# Changing a minibinder against a Herbaspirillum response regulator

The target is a response regulator from an unclassified Herbaspirillum, with a CheY-like receiver domain and a winged-helix DNA-binding domain. The sequence used here may cover just one domain.

Target: MKPPIILMIESNGEAIELARFALWRSNFHCILQWYDDADAASERLLHRRRAGPDRQLPRLVLLDPAMMENNGLEFIRAMRSGRATRNIPIVVFADADYPPAMNDLLDAGANEYLQKPEAADDYMQTLLDCVERWGRGRAARQA

Starting binder, 90 residues: MRIEVELRLPLAPDDQELLASIPADIDDEDVAARLVRGLRQARADGRDLAQVSVQIRRPDGSGVFARIGPIEDEDELVEIYRLLVDLMRQ

Predicted structure:
Amino acid sequence: MKPPIILMIESNGEAIELARFALWRSNFHCILQWYDDADAASERLLHRRRAGPDRQLPRLVLLDPAMMENNGLEFIRAMRSGRATRNIPIVVFADADYPPAMNDLLDAGANEYLQKPEAADDYMQTLLDCVERWGRGRAARQA
Amino acid sequence: MRIEVELRLPLAPDDQELLASIPADIDDEDVAARLVRGLRQARADGRDLAQVSVQIRRPDGSGVFARIGPIEDEDELVEIYRLLVDLMRQ
């Protein structure tokens, strides 16, 4: 059985390093996949050459809204309109000083909006709690 | 597709060890064998192999990572590596 994929759309290398370390220290069995290029992430999820039924989609998407035009609204809407992607949990994980966009992103279909803690230990714990809510072998949250 | 493949023990802030670092093309057939040789060398050196990790990165900054452990069978390392390669191709 394939491990679930946690996919991060994130350009900060230190943030990716903390995510790898947090998941490594946990007992959570998963693959971490990340993109630091929004177009590549969109192609992976929305516009990829269609793989057949063996295409492995993520169990959870962690989105840094700063990486996307319009705070990622169009990306979230596109995810929700696709048959294969409409039920994938999307958690927005924004820098603490990122301009407010929470209501618009939740209305567009994000499942949760979180602010990145500045301290590394808090960042890692917030990530692990998020992954526990959405990523461990539990079914995706139903609308 | 050019990739960098890393095998590491264990992932702690002040206790990381790189067992192998393999620049390759994603289609190179010998990378799994090179990872296994790195693992065998670590075992011969008496290292604790309770957990290892494999990471594949592209130059554009994207990548995949999996923790593996305990490794009782080299086939598990190869299977995880192949799964990560498949994801990089998607």

The site spans a target helix carrying Arg20, Phe21 and Trp24, a strand running from Ile31 to Tyr35, and nearby Ile5. The binder's fourth strand pairs with that target strand, and its second helix lies against Ile5 and Ile31. All structures and binding changes here come from a model's predictions, not from measurements.

## Leu11→Met

Leu11, on the binder's first strand, only grazes target Phe21. With methionine, the binder's predicted hold on the target is essentially unchanged, and the starting design stays. Met11 grazes the same ring, which suggests a peripheral position.

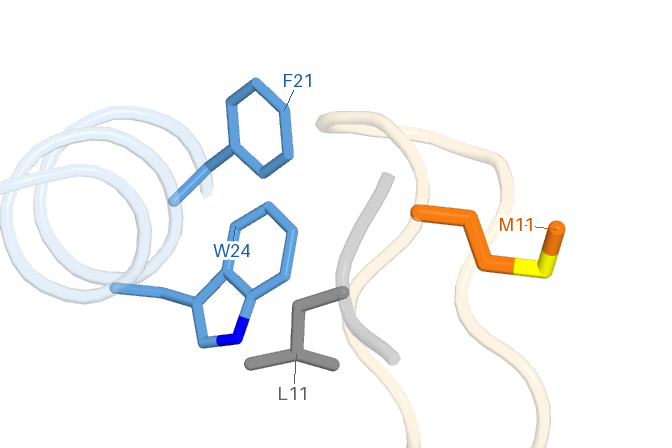
Leu11→Met near target Phe21 and Trp24, with the old side chain gray, the new one orange and target residues blue. Each close-up shows one of several predicted models, with close polar atoms joined by dashes; the text follows the consensus of the predictions, so the two can differ.

## Phe65→Arg

Phe65, on the fourth strand, sits among target Arg20, Trp24, Leu32 and Trp34 and shares a backbone hydrogen bond with Leu32. From what the model says, arginine likely diminishes binding greatly. The binder can no longer be placed reliably, probably because a positive charge suits neither the hydrophobic pocket nor Arg20.

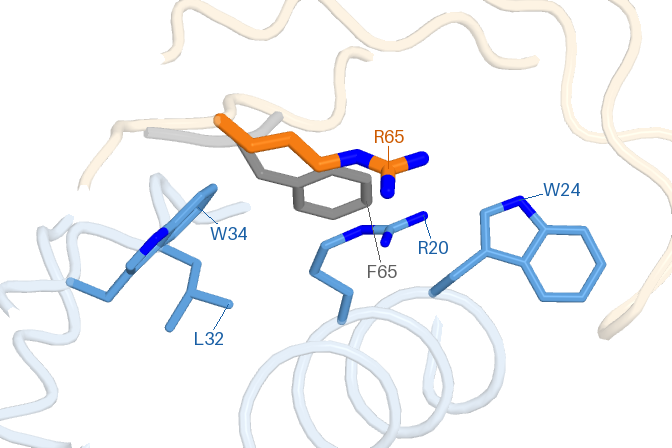
Phe65→Arg with target Arg20, Trp24, Leu32 and Trp34.

## Ala12→Val

Ala12, on the first strand, brushes target Phe21. Against the best design so far, valine likely ties on predicted binding and is not kept. The larger side chain still makes only marginal contact.

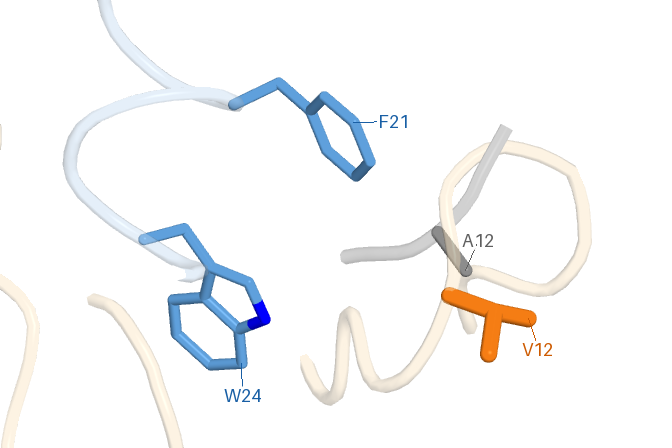
Ala12→Val with target Phe21 and Trp24.

## Asp14→Gly

Asp14 lies in a binder loop and has no lasting contact with the target. The glycine mutant's affinity is estimated to be higher, and it becomes the best design so far. Gly14 just reaches target Glu17. Removing a negative charge near that glutamate may help, as may a more flexible loop.

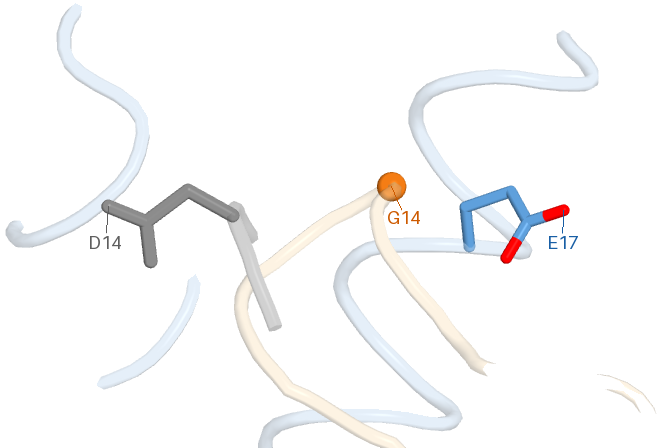
Asp14→Gly near target Glu17, with the old binder laid onto the new pose.

## Arg67→Ile + Leu87→Lys

Arg67, on the fourth strand, rests on target Trp24 and hydrogen-bonds to the backbone of Trp24 and Ser26. Leu87, on the second helix, covers target Ile5 and Ile31. With both changes, the predicted hold loosens sharply, and no dependable pose emerges. Isoleucine cannot make those side-chain hydrogen bonds, and lysine brings charge to a hydrophobic patch, so either could be responsible.

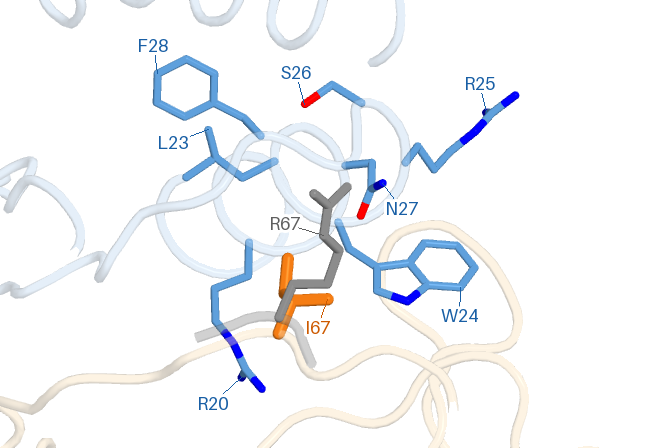
Arg67→Ile with target Arg20 and Leu23 through Phe28.

## Phe65→Trp

Binder Phe65 occupies the pocket of target Arg20, Trp24, Leu32 and Trp34. The model indicates that tryptophan likely enhances binding, and the change is carried forward. Trp65 keeps those contacts and adds target Leu23, so the larger ring probably fills the pocket better. Binder Leu9 and Ser53 also meet target Trp24, and binder Arg67 bonds to the Leu23 backbone.

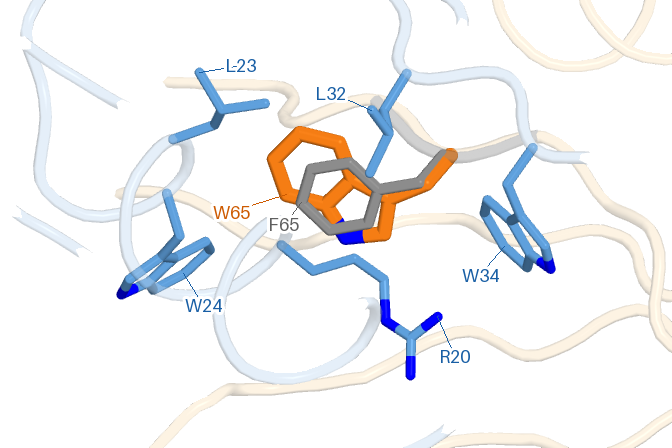
Phe65→Trp with target Arg20, Leu23, Trp24, Leu32 and Trp34.

## Gln55→Tyr + Asp60→Gly

Gln55, on the third strand, hydrogen-bonds to target Arg20, while loop residue Asp60 skims target Asp36. Against the best design so far, this mutant likely loses heavily on predicted binding. Tyr55 still bonds to Arg20, and Gly60 has no steady partner. The binder shifts, and its Arg57 and Gly61 let go of target Trp34. Tyrosine's bulk or a looser loop could be the cause.

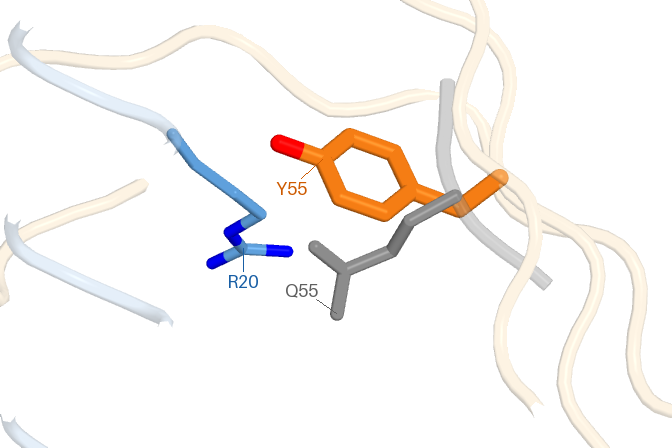
Gln55→Tyr with target Arg20.

## Gly61→Lys + Gly63→Ser

Both glycines, on the fourth strand, hydrogen-bond through their backbones to target Trp34. The mutant's affinity is estimated to be far lower than that of the best design so far. Both bonds disappear as the pose shifts, and binder Val64 pairs with Trp34 instead. Lys61 grazes target Asp36, Ala40 and Glu43, and Ser63 meets target Tyr35. The original pairing may leave little room for side chains.

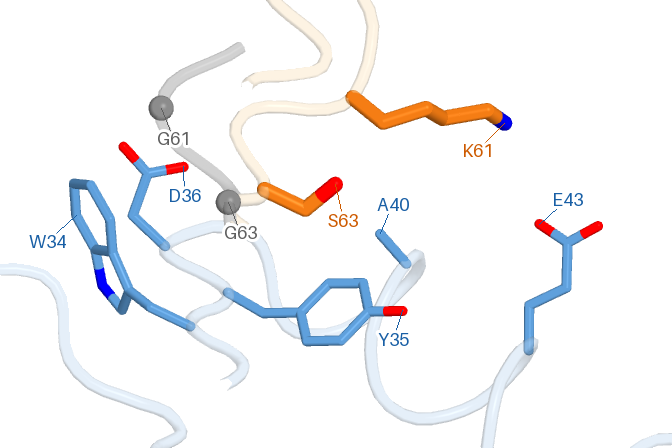
Gly61→Lys + Gly63→Ser with target Trp34, Tyr35, Asp36, Ala40 and Glu43.

## Gly69→Arg + Leu87→Val

Binder loop residue Gly69 has no steady partner, and Leu87 touches target Ile5 and Ile31. With these changes, the predicted hold is about the same, and neither is kept. Arg69 reaches target His29, while Val87 retains only Ile5. A smaller hydrophobic residue seems tolerable at 87, though the arginine could be masking a loss.

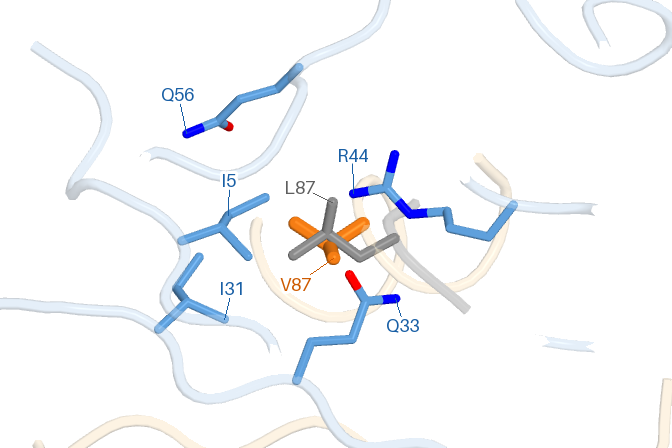
Leu87→Val with target Ile5, Ile31, Gln33, Arg44 and Gln56.

## Asp86→Glu

Asp86, on the second helix, makes no consistent target contact. According to the model, glutamate likely diminishes binding. The longer side chain brings its negative charge close to target Asp54, so repulsion is a plausible reason.

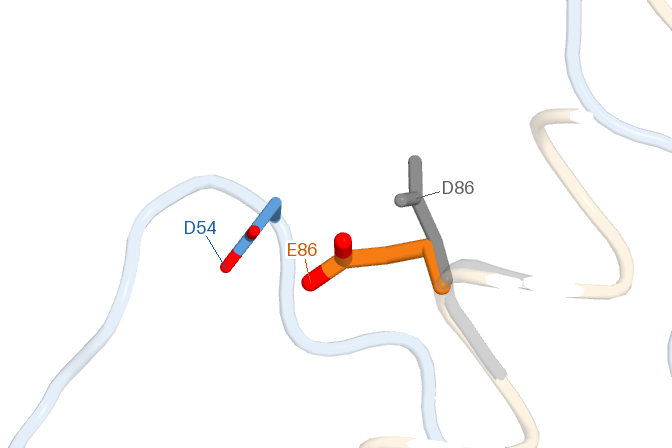
Asp86→Glu with target Asp54.

## Gly61→Leu

Binder Gly61 makes a backbone hydrogen bond to target Trp34. Against the best design so far, leucine is predicted to lose on binding by a wide margin. Leu61 keeps the bond and presses against target Asp36, but several binder contacts with target Phe21 and Trp24 vanish. Bulk here may tilt the binder away from the target helix.

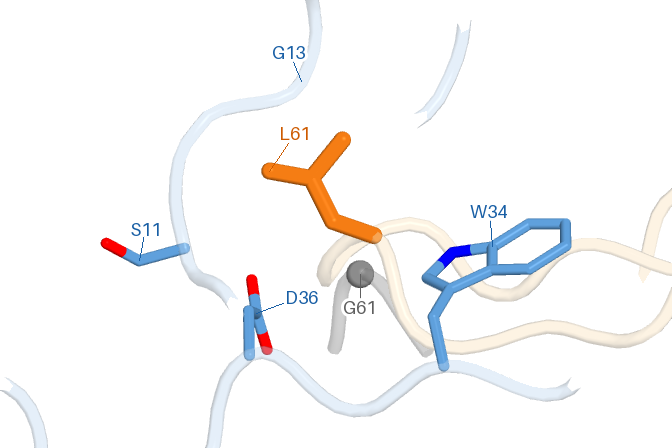
Gly61→Leu with target Ser11, Gly13, Trp34 and Asp36.

## Glu79→Ala

Glu79, on the second helix, has no regular target partner. The alanine mutant's affinity is estimated to be lower than that of the best design so far. Ala79 has no partner either. Binder Arg67 loses a bond to the backbone of target Phe28, but the contacts offer no direct explanation.

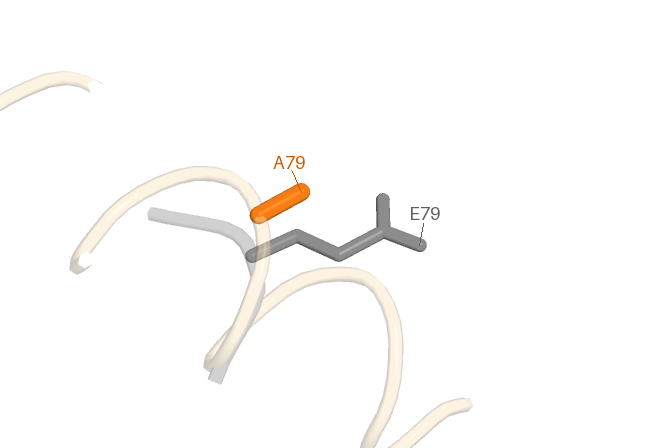
Glu79→Ala, with no target residue close enough to draw.

## Gln55→Arg

Binder Gln55 hydrogen-bonds to target Arg20. With arginine, the modelled hold loosens greatly. The new side chain forms a salt bridge with target Glu17 and touches Trp34, but it puts a positive charge beside Arg20. That repulsion and the lost hydrogen bond probably outweigh the gains.

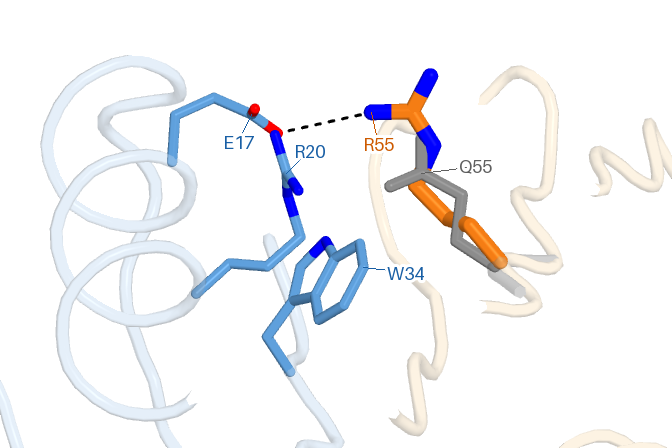
Gln55→Arg with target Glu17, Arg20 and Trp34.

## Leu11→Phe + Leu83→Asp

Binder Leu11 grazes target Phe21, and Leu83, on the second helix, lies against target Lys2. From what the model says, the pair likely enhances binding, and both changes join the best design so far. Phe11 and Asp83 touch those same partners only lightly, while binder Pro13 gains target Leu18 and binder Gln55 settles against target Arg20. Aspartate may complement the charge of Lys2, but neither change can be credited alone.

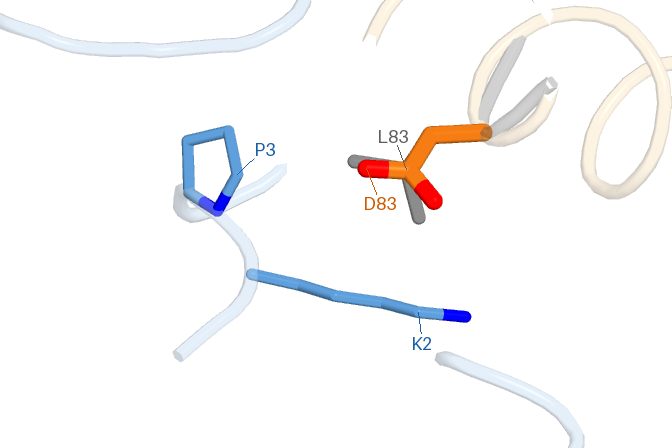
Leu83→Asp with target Lys2 and Pro3.

## Ser53→Val + Trp65→Gln

Ser53, on the third strand, now only brushes target Trp24, and binder Trp65 fills the pocket between target Trp24 and Trp34. Against the best design so far, the pair likely loses badly on predicted binding. Val53 makes fuller contact with Trp24. Gln65 hydrogen-bonds to target Arg20 but gives up side-chain contact with Leu23, Trp24 and Leu32. As with arginine at 65, lost hydrophobic packing is the likely cause, though valine is not tested alone.

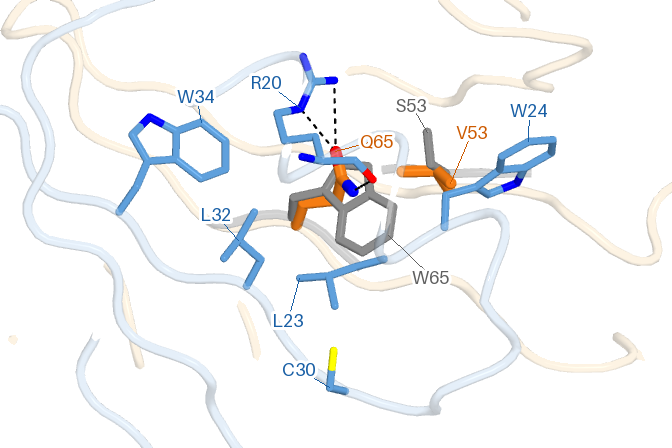
Ser53→Val + Trp65→Gln with target Arg20, Leu23, Trp24, Cys30, Leu32 and Trp34.

## Leu84→Tyr + Leu87→Lys

On the second helix, Leu84 contacts target Ile31, and Leu87 now contacts target Ile5 and Gln33. The mutant's affinity is estimated to be far below that of the best design so far. The model finds no convincing placement. Tyrosine may crowd the isoleucine patch, and lysine's charge may be unwelcome there.

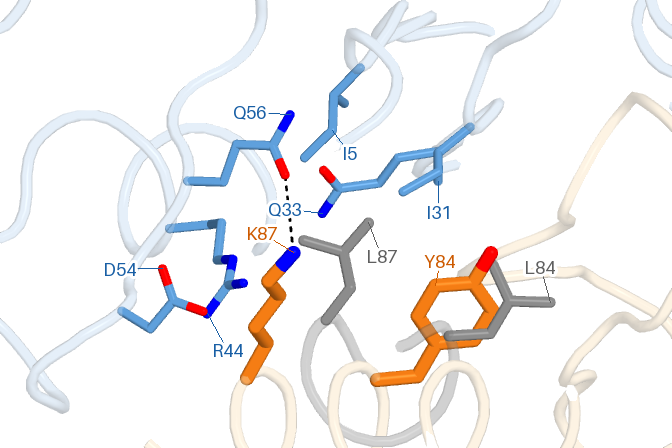
Leu84→Tyr + Leu87→Lys with target Ile5, Ile31, Gln33, Arg44, Asp54 and Gln56.

## Leu87→Lys

Binder Leu87, against target Ile5 and Gln33, now changes alone. With lysine, the predicted hold loosens sharply. Lys87 touches target Ile5 and Gln56 and makes a backbone bond to Gln33, but its charge sits near Lys2, where repulsion is likely. This change could account for much of the loss in both double mutants that contain it.

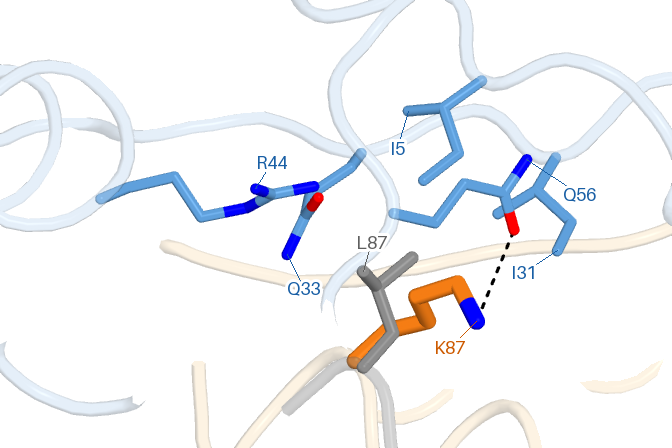
Leu87→Lys with target Ile5, Ile31, Gln33, Arg44 and Gln56.

## Pro13→Val + Ser62→Met

Pro13, on the first strand, nestles among target Leu18, Phe21 and Met124. Ser62, on the fourth, touches target Tyr35. The model suggests that the pair greatly diminishes binding. Met62 keeps Tyr35, but Val13 loses the proline's contacts, and binder Pro10 leaves target Phe21. Proline's compact ring probably matters, though the two changes are not separated.

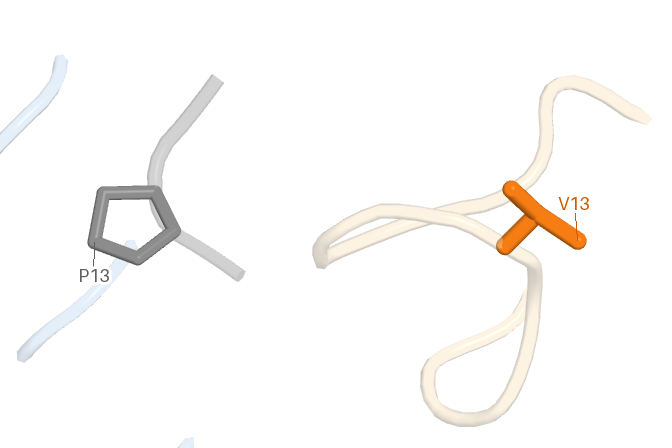
Pro13→Val, with the old binder laid onto the new pose and no target residue close enough to draw.

## Gln51→Lys

Gln51, in a binder loop, leans on target Trp24 and hydrogen-bonds to its backbone. Against the best design so far, lysine likely loses on predicted binding. Lys51 keeps these contacts and adds bonds to Trp24 and the backbone of target Arg25, while binder Arg67 loses its bond to target Leu23. The contacts do not clearly explain the loss.

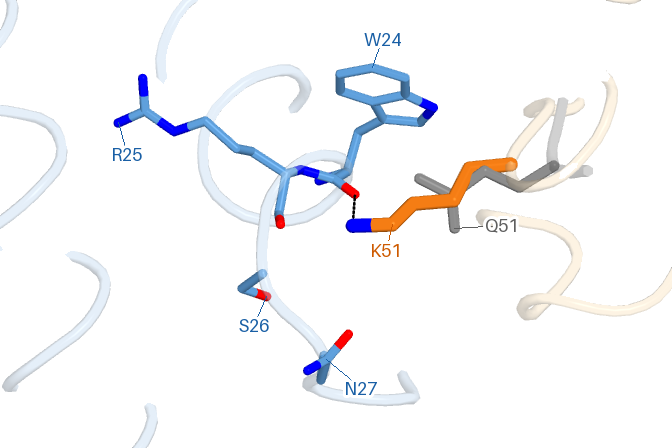
Gln51→Lys with target Trp24, Arg25, Ser26 and Asn27.

## Leu11→Phe + Asp14→Gly + Phe65→Trp + Leu83→Asp

The best design overall carries these four changes. It is predicted to bind far better than the start, and its interface is modelled with confidence.

Final binder: MRIEVELRLPFAPGDQELLASIPADIDDEDVAARLVRGLRQARADGRDLAQVSVQIRRPDGSGVWARIGPIEDEDELVEIYRDLVDLMRQ

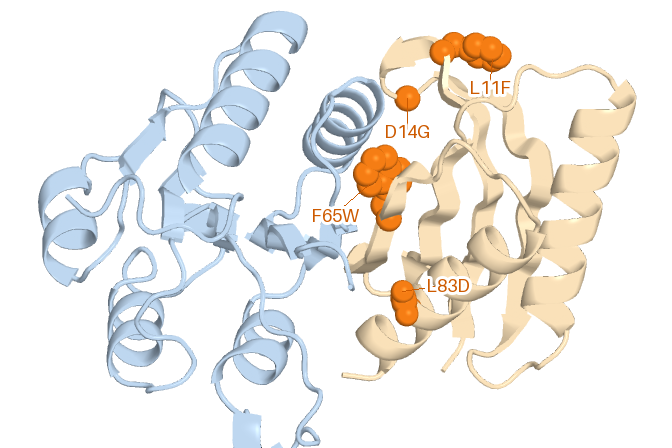
The final complex, with the target pale blue, the binder pale orange and side chains that differ from the start as orange spheres.

## What this target wants from a binder

The predictions favor a binder strand paired with target Leu32 and Trp34, with glycines at binder positions 61 and 63. At 65 they favor a large aromatic residue, tryptophan being the best tried, in the pocket of target Arg20, Leu23, Trp24, Leu32 and Trp34.

Around that core, the favored binder keeps neutral Gln55 facing target Arg20, Gln51 and Arg67 bonded to the backbone around target Trp24, and Pro10 and Pro13 against target Phe21. Hydrophobic side chains at 84 and 87 cover target Ile31 and Ile5. At the rim, the model prefers glycine to aspartate at 14, and Phe11 with Asp83 as a pair.

The predictions argue against polar or charged residues at 65, bulk at 61, positive charge at 55 or 87, and a longer acid at 86. They also disfavor Lys51 and Ala79, for less clear reasons. A new salt bridge or hydrogen bond is not enough to improve predicted binding here when it comes with lost hydrophobic packing or like charges side by side.